Substitutions in an antibody Fv modelled against a Veillonella phage repressor protein

The target is a phage repressor protein from Veillonella, or possibly one domain of it. The site comprises its N-terminal helix, the loop that follows, and parts of the helices beyond. All structures and binding outcomes described here are computational predictions, not measurements.

Target sequence: MDVQALKAKILSCGYNIVEFSDRVGIDRSTFYRRLDKDGNNFTIEEALRIKAVLSLTDSEAYSIFLSK

Starting Fv: VH: QVQLQESGPGLVKPSETLSLTCTVSGGSITENNNTWGWIRQPPGKGLEWIGSIYSNLRINYNPSLKSRVTISVDTSKNQFSLKMNSMTAADTAVYYCARFRFTYYYDGDNYNYLYEAYWGQGTLVTVSS VL: QSALTQPPSVSGAPGQRVAISCTGSSANIGAGYDVHWYQQLPRTAPKLLIYGNNKRPSGVPDRFSGSQSGTSASLVITGLQPEDEADYFCQSVDDNPVRYVFGTGTKVTVL

In silico complex, binder last:
């Protein structure tokens, strides 16, 4: 996934990583671990929660989560 | 194209409140993916971020200024504003409003993002007795 | 105050290469937050020159390039031209709390 784009989108909504992890209900250490694995370990449920909180379009979600 | 114009007094007395307004034209302040910021630059010095308001209406302030700064938005006028209390000579600066935006696009092979930054021309605010 | 340190000035002759460092910390660049670069011509507002560490907006010549490694970033200008004489600022984000931070600024002089 595109970790840089995800971080950019989180910031564009006024969150840092800690605030955002709380907002989506993902433990902060778990969230950082997901990012450190190039985001490859996010579950579908986690990605859907991120999509909902960031109001991602389907195209944005594809670019972030399914890009190489 | 989006344009930003700062307006407000150029001279403020010590201890008084600065009030500035940024008028946005060529686009709506409520569009998604926008960050609306206030930044200042003392003459001959660097840039200092004051605060920003986001499309989801969250506001972040520079912690060093937070106690005396308020940012607000008037969507009916397509404007956002800065108030800064207790002005001193150290607050003399050019004040900018700015729009920062992420846009996703397809380049024929991949989805990408674009970052854009549009700044107003700035307004000099002098704090003097 | 700025959290990002830049050299106050660099200089080069026309055609030369100059590099501007932007030194941050584990709280900003080292936390993986993007670095953006601005060019500021005299008496004008800053203009976006590089975004997302290494991406150029439309209309920015390819002689400008950016990079990031560790807690630092760099702007490189190759083929230096007289119109490149300006101030250059890097910008990133601190993450606790969210704070947009600018570099101290670098004046580029073309000799």
């Amino acid at each position: 996934m595109d970790v840089q784009a995800l971080k950019a989108k989180i910031l564009s909504c006024g969150y840092n990583i800690v605030e955002f992890s709380d907002r989506v209900g993902i433990d902060r250490s778990t969230f950082y671990r997901r990012l450190d694995k190039d985001g490859n370990n996010f579950t579908i449920e986690e990605a859907l929660r991120i999509k909902a909180v960031l109001s991602l379009t389907d195209s944005e979600a594809y670019s972030i989560f399914l890009s190489k | 194209q989006v344009q930003l114009q700062e307006s407000g007094p150029g001279l403020v007395k010590p201890s008084e409140t600065l009030s500035l307004t940024c008028t946005v034209s060529g686009g709506s302040i409520t569009e998604n993916n926008n960050t609306w910021g206030w930044i200042r630059q003392p003459p001959g010095k660097g840039l200092e971020w004051i605060g920003s308001i986001y499309s989801n209406l969250r506001i972040n302030y520079n912690p060093s200024l937070k106690s005396r700064v308020t940012i607000s938005v008037d969507t009916s006028k397509n404007q956002f504003s800065l108030k800064m209390n207790s002005m001193t000579a150290a607050d003399t600066a050019v004040y900018y409003c700015a729009r920062f935006r992420f846009t996703y696009y397809y380049d024929g092979d991949n989805y990408n993002y674009l970052y854009e930054a549009y700044w107003g021309q700035g307004t000099l605010v002098t704090v003097s007795s | 105050q700025s959290a990002l340190t830049q050299p106050p000035s660099v200089s080069g002759a026309p055609g030369q290469r100059v590099a501007i460092s932007c030194t941050g910390s584990s709280a900003n660049i080292g936390a993986g937050y993007d670095v953006h670069w601005y060019q500021q011509l005299p008496r004008t507002a800053p203009k976006l020159l590089i975004y997302g560490n290494n991406k150029r907006p439309s209309g920015v010549p390819d002689r400008f390039s950016g990079s990031q490694s560790g807690t630092s970033a760099s702007l490189v200008i190759t083929g230096l031209q007289p119109e490149d004489e300006a101030d250059y600022f890097c910008q990133s984000v601190d993450d606790n709390p969210v704070r947009y931070v600018f570099g101290t600024g670098t004046k580029v002089t073309v000799l």

Numbering is sequential along each chain. Antibody residues are labelled heavy or light, and unlabelled residues belong to the target. Initially, heavy CDR-H2 lies along Ser12 to Tyr15, CDR-H3 reaches Ala8 and the helix bearing Glu60 to Ile64, and the light chain meets Gln4, Lys7, Leu11 and Asn16. Each mutant is built on, and compared with, the best design so far, termed the template.

1. Relative to the template, heavy Tyr113→Ser with light Tyr100→Gly weakens the predicted association. Heavy Tyr113, in CDR-H3, hydrogen-bonds to Gln4 and rests against Ala5, whereas the short serine makes no lasting contact. Glycine removes a marginal CDR-L3 contact with Leu11, and light Asp34 also releases Gln4. Losing both partners of Gln4 plausibly contributes.

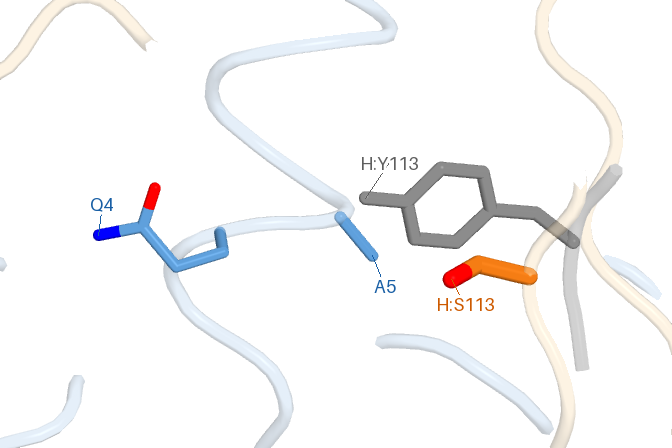
Heavy Tyr113→Ser beside Gln4 and Ala5, with the old side chain gray, the new one orange and target residues blue. Only one of the repeated predictions is pictured each time, with dashes for its possible hydrogen bonds; the text follows the consensus of the predictions, so the two can differ.

2. Between the template and the mutant carrying heavy Phe102→Leu, heavy Tyr105→Ile and light Arg99→Gln, the better predicted binder is the mutant. In CDR-H3, phenylalanine meets only Ala8, while leucine lies against Ala8, Lys9 and Ser12. A branched aliphatic group may fit this helix face better than a flat ring. The other two positions make no persistent contact, though indirect effects remain possible. All three substitutions are carried forward.

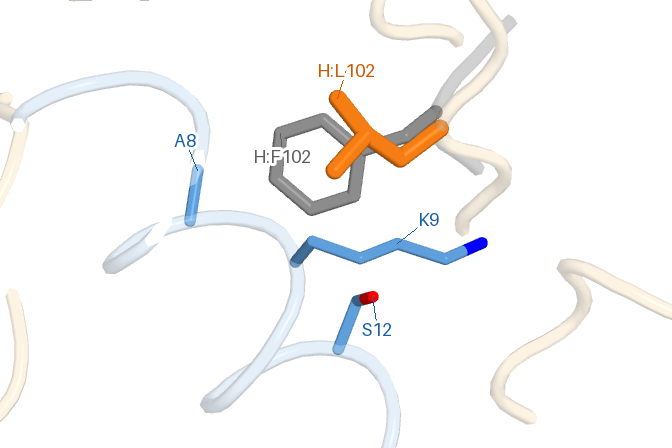
Heavy Phe102→Leu with Ala8, Lys9 and Ser12.

3. The outcome of light Asp34→Phe with light Asp95→Arg is a predicted loss of binding. In CDR-L1, phenylalanine covers Gln4 and Ala8 but cannot reproduce the aspartate's hydrogen bond to the Gln4 amide. The backbone of light Gly32 bonds to Gln4 instead, and heavy Leu102 leaves Ser12. Light residue 95, in CDR-L3, only grazes Asn16 in either form.

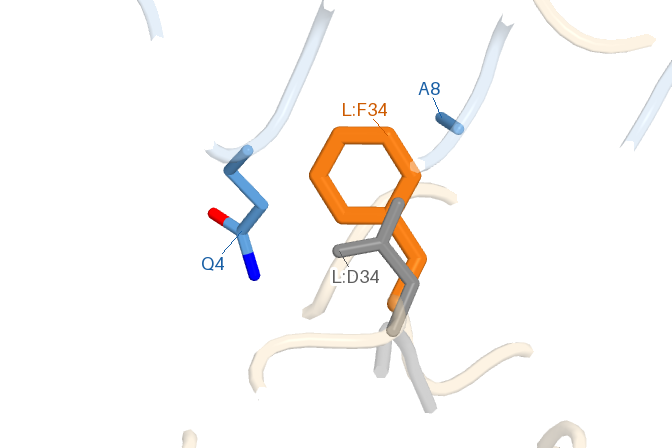
Light Asp34→Phe with Gln4 and Ala8.

4. The next mutant combines heavy Tyr54→Arg, Tyr104→Glu and Tyr111→Phe, and is modelled as a far looser binder than the template. The Fv adopts a different pose. Heavy residue 54, in CDR-H2, moves from Ser12, Cys13 and Gly14 to Asp22. Heavy residue 104 abandons Ala5, Glu60, Ser63 and Ile64 for a salt bridge to Lys7 and a hydrogen bond to Tyr32. Heavy residue 111 shifts from around Tyr62 to Val3, Lys7, Leu35 and Asp36. Introducing charges at two packing positions probably disfavors the original pose.

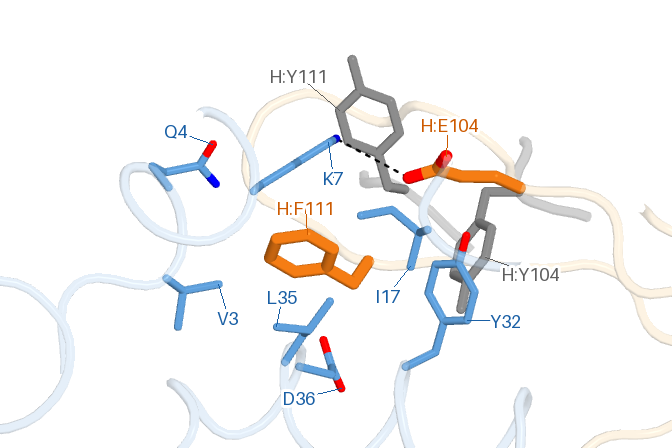
Heavy Tyr111→Phe and Tyr104→Glu, with target residues including Val3, Lys7, Tyr32, Leu35 and Asp36.

5. With heavy Arg58→Trp and light Ala31→Gly, the predicted grip on the target loosens sharply. No reliable pose emerges, so new contacts cannot be assigned. In the template, heavy Arg58 of CDR-H2 hydrogen-bonds to the Gly14 backbone, lies against Tyr15 and forms a salt bridge with Glu19. Tryptophan lacks its charge and flexibility, a likelier cause than the change at light Ala31, which only brushes Lys7.

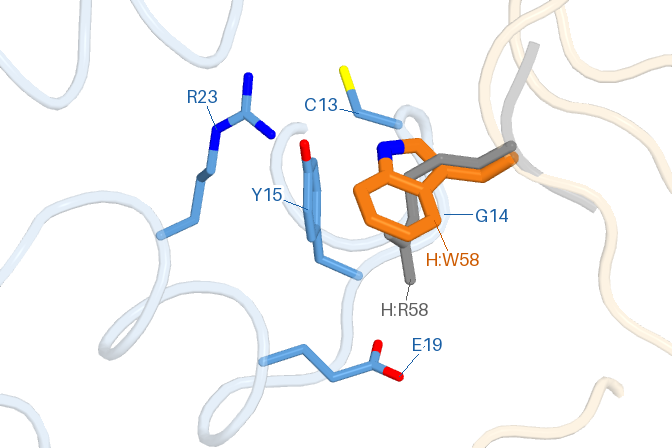
Heavy Arg58→Trp with Cys13, Gly14, Tyr15, Glu19 and Arg23.

6. Against the template, heavy Thr35→Ile, heavy Asn56→Gly and light Asp34→Thr together greatly weaken the computed association. Each removes a hydrogen bond. Isoleucine in CDR-H1 touches Ser12 but has no hydroxyl for its backbone, glycine in CDR-H2 gives up the Cys13 backbone, and light Thr34 scarcely reaches Gln4. Their individual costs cannot be separated.

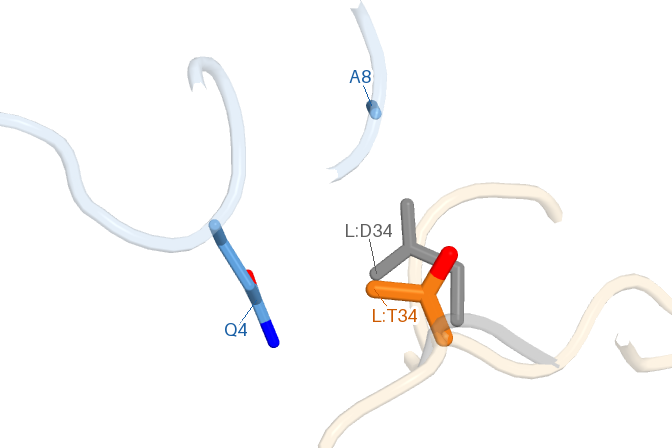
Light Asp34→Thr with Gln4 and Ala8.

7. Of the template and the mutant bearing heavy Arg58→Ala and light Val93→Asn, the better predicted binder is the template, by a wide margin. Alanine retains none of the arginine's contacts with Gly14, Tyr15 and Glu19. In CDR-L3, asparagine still meets Leu11, although an amide is a less natural partner for leucine. With mutant 5, this suggests that the arginine is an anchor.

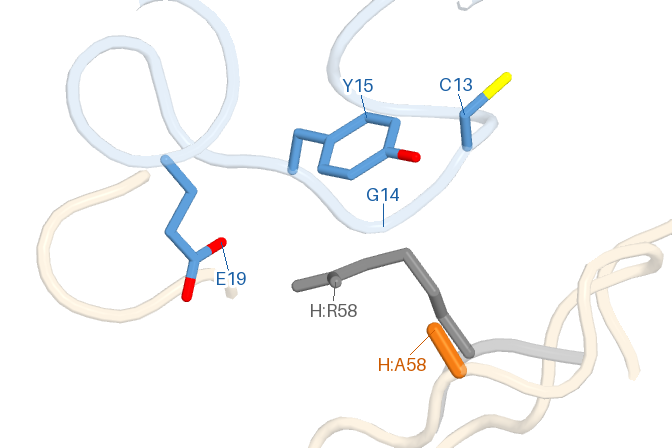
Heavy Arg58→Ala with Cys13, Gly14, Tyr15 and Glu19.

8. Heavy Tyr104→Val with light Asp94→Glu results in a predicted gain in binding. Valine keeps Glu60 and Ile64, exchanges Ala5 and Ser63 for Lys9, and hydrogen-bonds to Glu60 through its backbone. Elsewhere in CDR-H3, heavy Tyr106 gains Ser67 and a backbone bond to Ser63, heavy Asn112 gains a backbone bond to Asp2, and heavy Tyr111 leaves Tyr62 and Ser63. The compact side chain may let the loop settle closer. Light residue 94 makes no sustained contact in either form. Both substitutions enter the template.

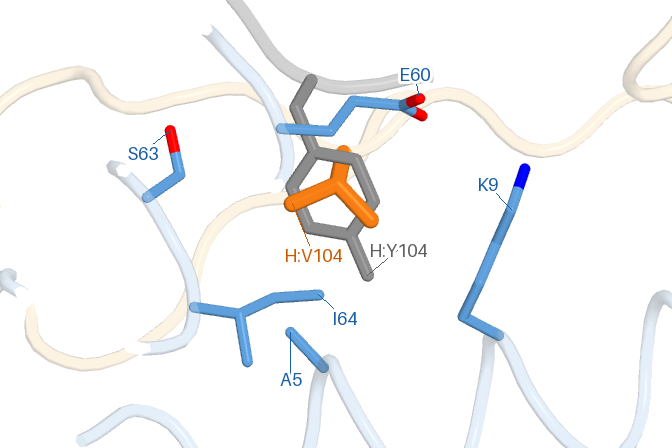
Heavy Tyr104→Val with Ala5, Lys9, Glu60, Ser63 and Ile64.

9. Heavy Ile105→Phe is evaluated with light Asn53→Arg, giving a looser predicted binder than the template. Before and after, heavy residue 105 only skims Ser63, and light residue 53, in CDR-L2, only skims Gln4. Heavy Asn112 loses its backbone bond to Asp2, but the contacts otherwise explain little.

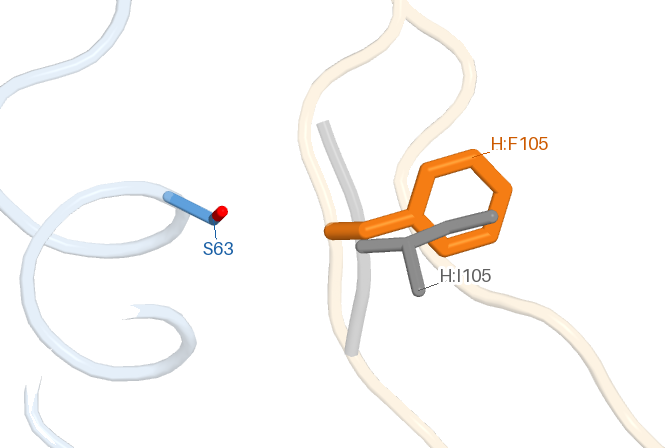
Heavy Ile105→Phe with Ser63.

10. With heavy Tyr54→Leu and Tyr106→Trp, the modelled hold on the target slackens greatly. The mutant has no dependable pose. In the template, heavy Tyr54 covers Ser12, Cys13 and Gly14, and heavy Tyr106 sits against Ser63 and Ser67. Leucine may cover the first surface poorly, or tryptophan may crowd the second.

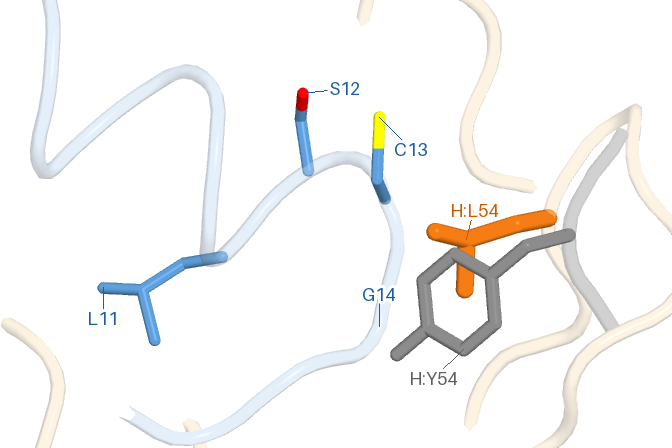
Heavy Tyr54→Leu with Leu11, Ser12, Cys13 and Gly14.

11. Compared with the template, heavy Leu102→Phe, heavy Ile105→Asp and light Asp95→Arg greatly weaken the predicted association. No pose is well defined. The substitutions remove the leucine that spans Ala8, Lys9 and Ser12, place a charge near Ser63, and alter a light residue that now touches Asn16 and bonds to it through its backbone. The starting Fv accommodates heavy Phe102, so that reversion alone may not explain the loss.

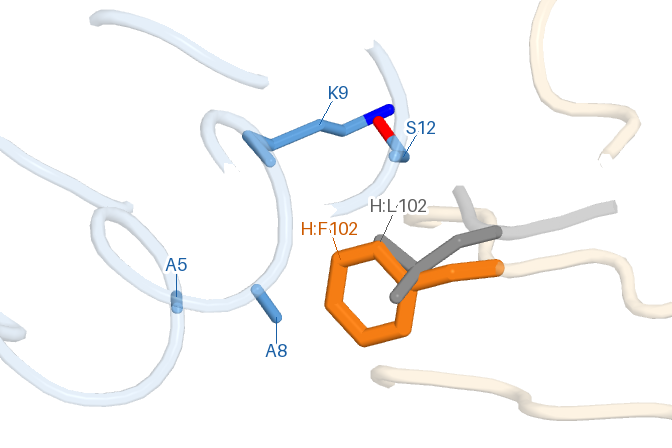
Heavy Leu102→Phe with Ala5, Ala8, Lys9 and Ser12.

12. When heavy Tyr54→Met, heavy Tyr111→Thr and light Tyr33→Leu are set against the template, the far better predicted binder is the template. Methionine still covers Ser12 to Gly14, and heavy Ser55 gains bonds to Ser12. However, heavy Arg58 loses its Gly14 bond, heavy Leu102 leaves Ser12 and heavy Val104 leaves Lys9. Light Leu33, in CDR-L1, hardly reaches Leu11, and heavy Thr111 drops a marginal Asp2 contact. The replaced rings may help position their neighbors.

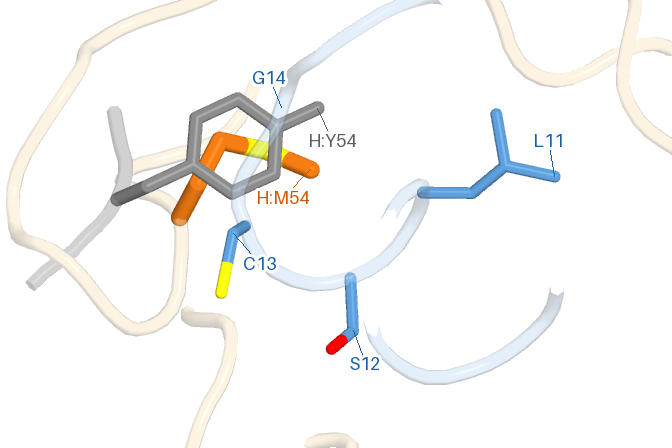
Heavy Tyr54→Met with Leu11, Ser12, Cys13 and Gly14.

13. The outcome of heavy Asn56→Ser, Tyr106→Phe and Tyr111→Phe is a large predicted loss of binding. The shorter serine misses the hydrogen bond to the Cys13 backbone. Heavy Phe106 keeps its backbone bond to Ser63 but trades Ser67 for Tyr62. Heavy Phe111 settles against Asp2, while heavy Asn112 loses its bond there. A new backbone bond from heavy Leu102 to Lys9 apparently does not compensate. As in mutant 6, the missing asparagine is a plausible contributor.

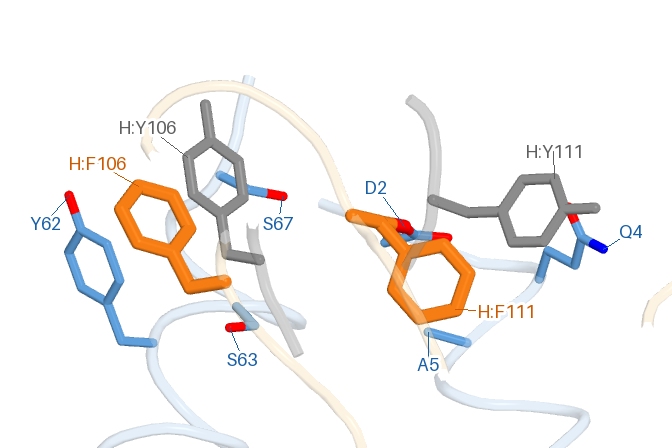
Heavy Tyr106→Phe and Tyr111→Phe with Asp2, Gln4, Ala5, Tyr62, Ser63 and Ser67.

14. The mutant under evaluation carries heavy Tyr54→Ser and Tyr111→Phe, and is expected to bind far more loosely than the template. Serine hydrogen-bonds to the Ser12 backbone and touches Cys13 but no longer covers Gly14. Heavy Phe111 moves to Tyr62 and Ser63, while heavy Leu102, Val104 and Tyr106 each lose an interaction. Arginine, leucine, methionine and serine at heavy position 54 all accompany large predicted losses, suggesting that the broad ring matters, although none is tested alone.

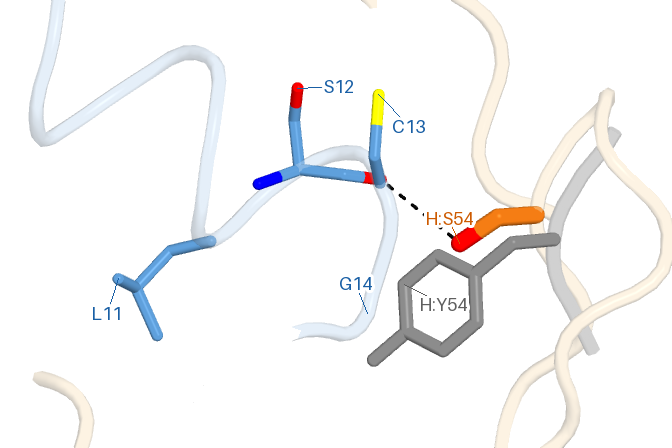
Heavy Tyr54→Ser with Leu11, Ser12, Cys13 and Gly14.

15. With heavy Gly108→Ser and light Val93→Thr, the computed grip tightens. Threonine, similar to valine in shape, keeps the Leu11 contact, and heavy residue 108 has no stable contact in either form. Heavy Asn60 gains a bond to the Gly14 backbone and heavy Val104 reaches Ala5, although heavy Asn112 loses its backbone bond to Asp2 and heavy Asp107 approaches that like charge. Serine may restrain CDR-H3, but the contacts do not establish the cause. Both substitutions are kept.

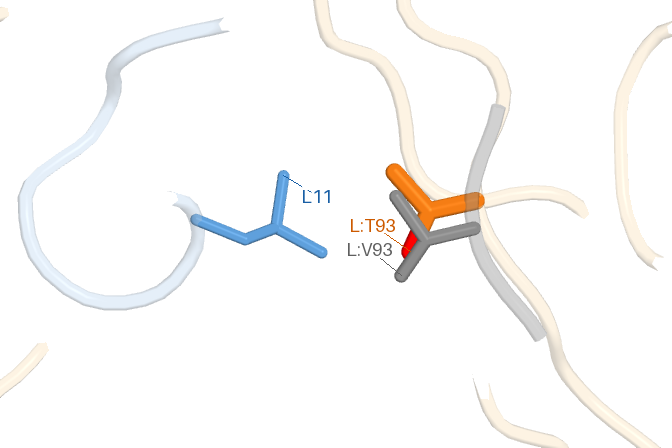
Light Val93→Thr with Leu11.

16. Relative to the template, heavy Asp107→Thr with heavy Asn112→Thr weakens the modelled association. The first removes a like charge near Asp2. The second preserves packing on Asp2 but forfeits hydrogen bonds to Asp2 and Gln4, and light Val98 also leaves Leu11. These losses probably outweigh any electrostatic relief.

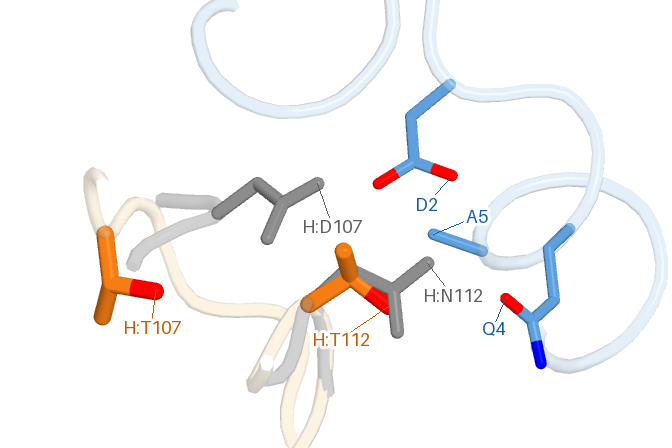
Heavy Asn112→Thr and Asp107→Thr with Asp2, Gln4 and Ala5.

The best design overall is mutant 15, which has a confidently modelled interface and is predicted to bind far better than the starting Fv. It carries heavy Phe102→Leu, Tyr104→Val, Tyr105→Ile and Gly108→Ser, and light Val93→Thr, Asp94→Glu and Arg99→Gln.

Final Fv: VH: QVQLQESGPGLVKPSETLSLTCTVSGGSITENNNTWGWIRQPPGKGLEWIGSIYSNLRINYNPSLKSRVTISVDTSKNQFSLKMNSMTAADTAVYYCARFRLTVIYDSDNYNYLYEAYWGQGTLVTVSS VL: QSALTQPPSVSGAPGQRVAISCTGSSANIGAGYDVHWYQQLPRTAPKLLIYGNNKRPSGVPDRFSGSQSGTSASLVITGLQPEDEADYFCQSTEDNPVQYVFGTGTKVTVL

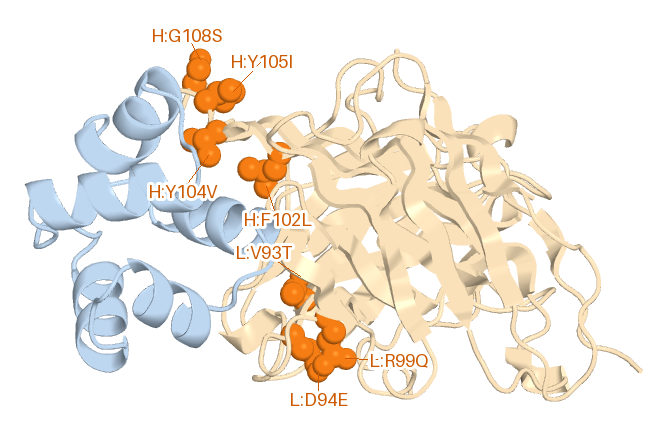
The final complex, with the target pale blue, the Fv pale orange and side chains that differ from the start as orange spheres.

Because substitutions are always combined, preferences at single positions are inferences. Around Ser12 to Glu19, the predictions favor an aromatic ring at heavy 54, a long positive side chain at heavy 58, and hydrogen bonds to the target backbone from heavy Thr35, Asn56 and Asn60. In CDR-H3 they favor compact aliphatic groups, with heavy Leu102 on the N-terminal helix and heavy Val104 between it and Glu60 and Ile64. Heavy Tyr106 is favored beside Ser63 and Ser67, as is heavy Tyr113 against the N-terminal helix. Gln4 and Asp2 suit polar partners such as light Asp34 and heavy Asn112, while Leu11 suits light Tyr33 and a small branched residue at light 93. The predictions disfavor replacing heavy Tyr54 or Arg58, shortening heavy Asn56, placing charge at heavy 104, and trading hydrogen bonds for nonpolar contact.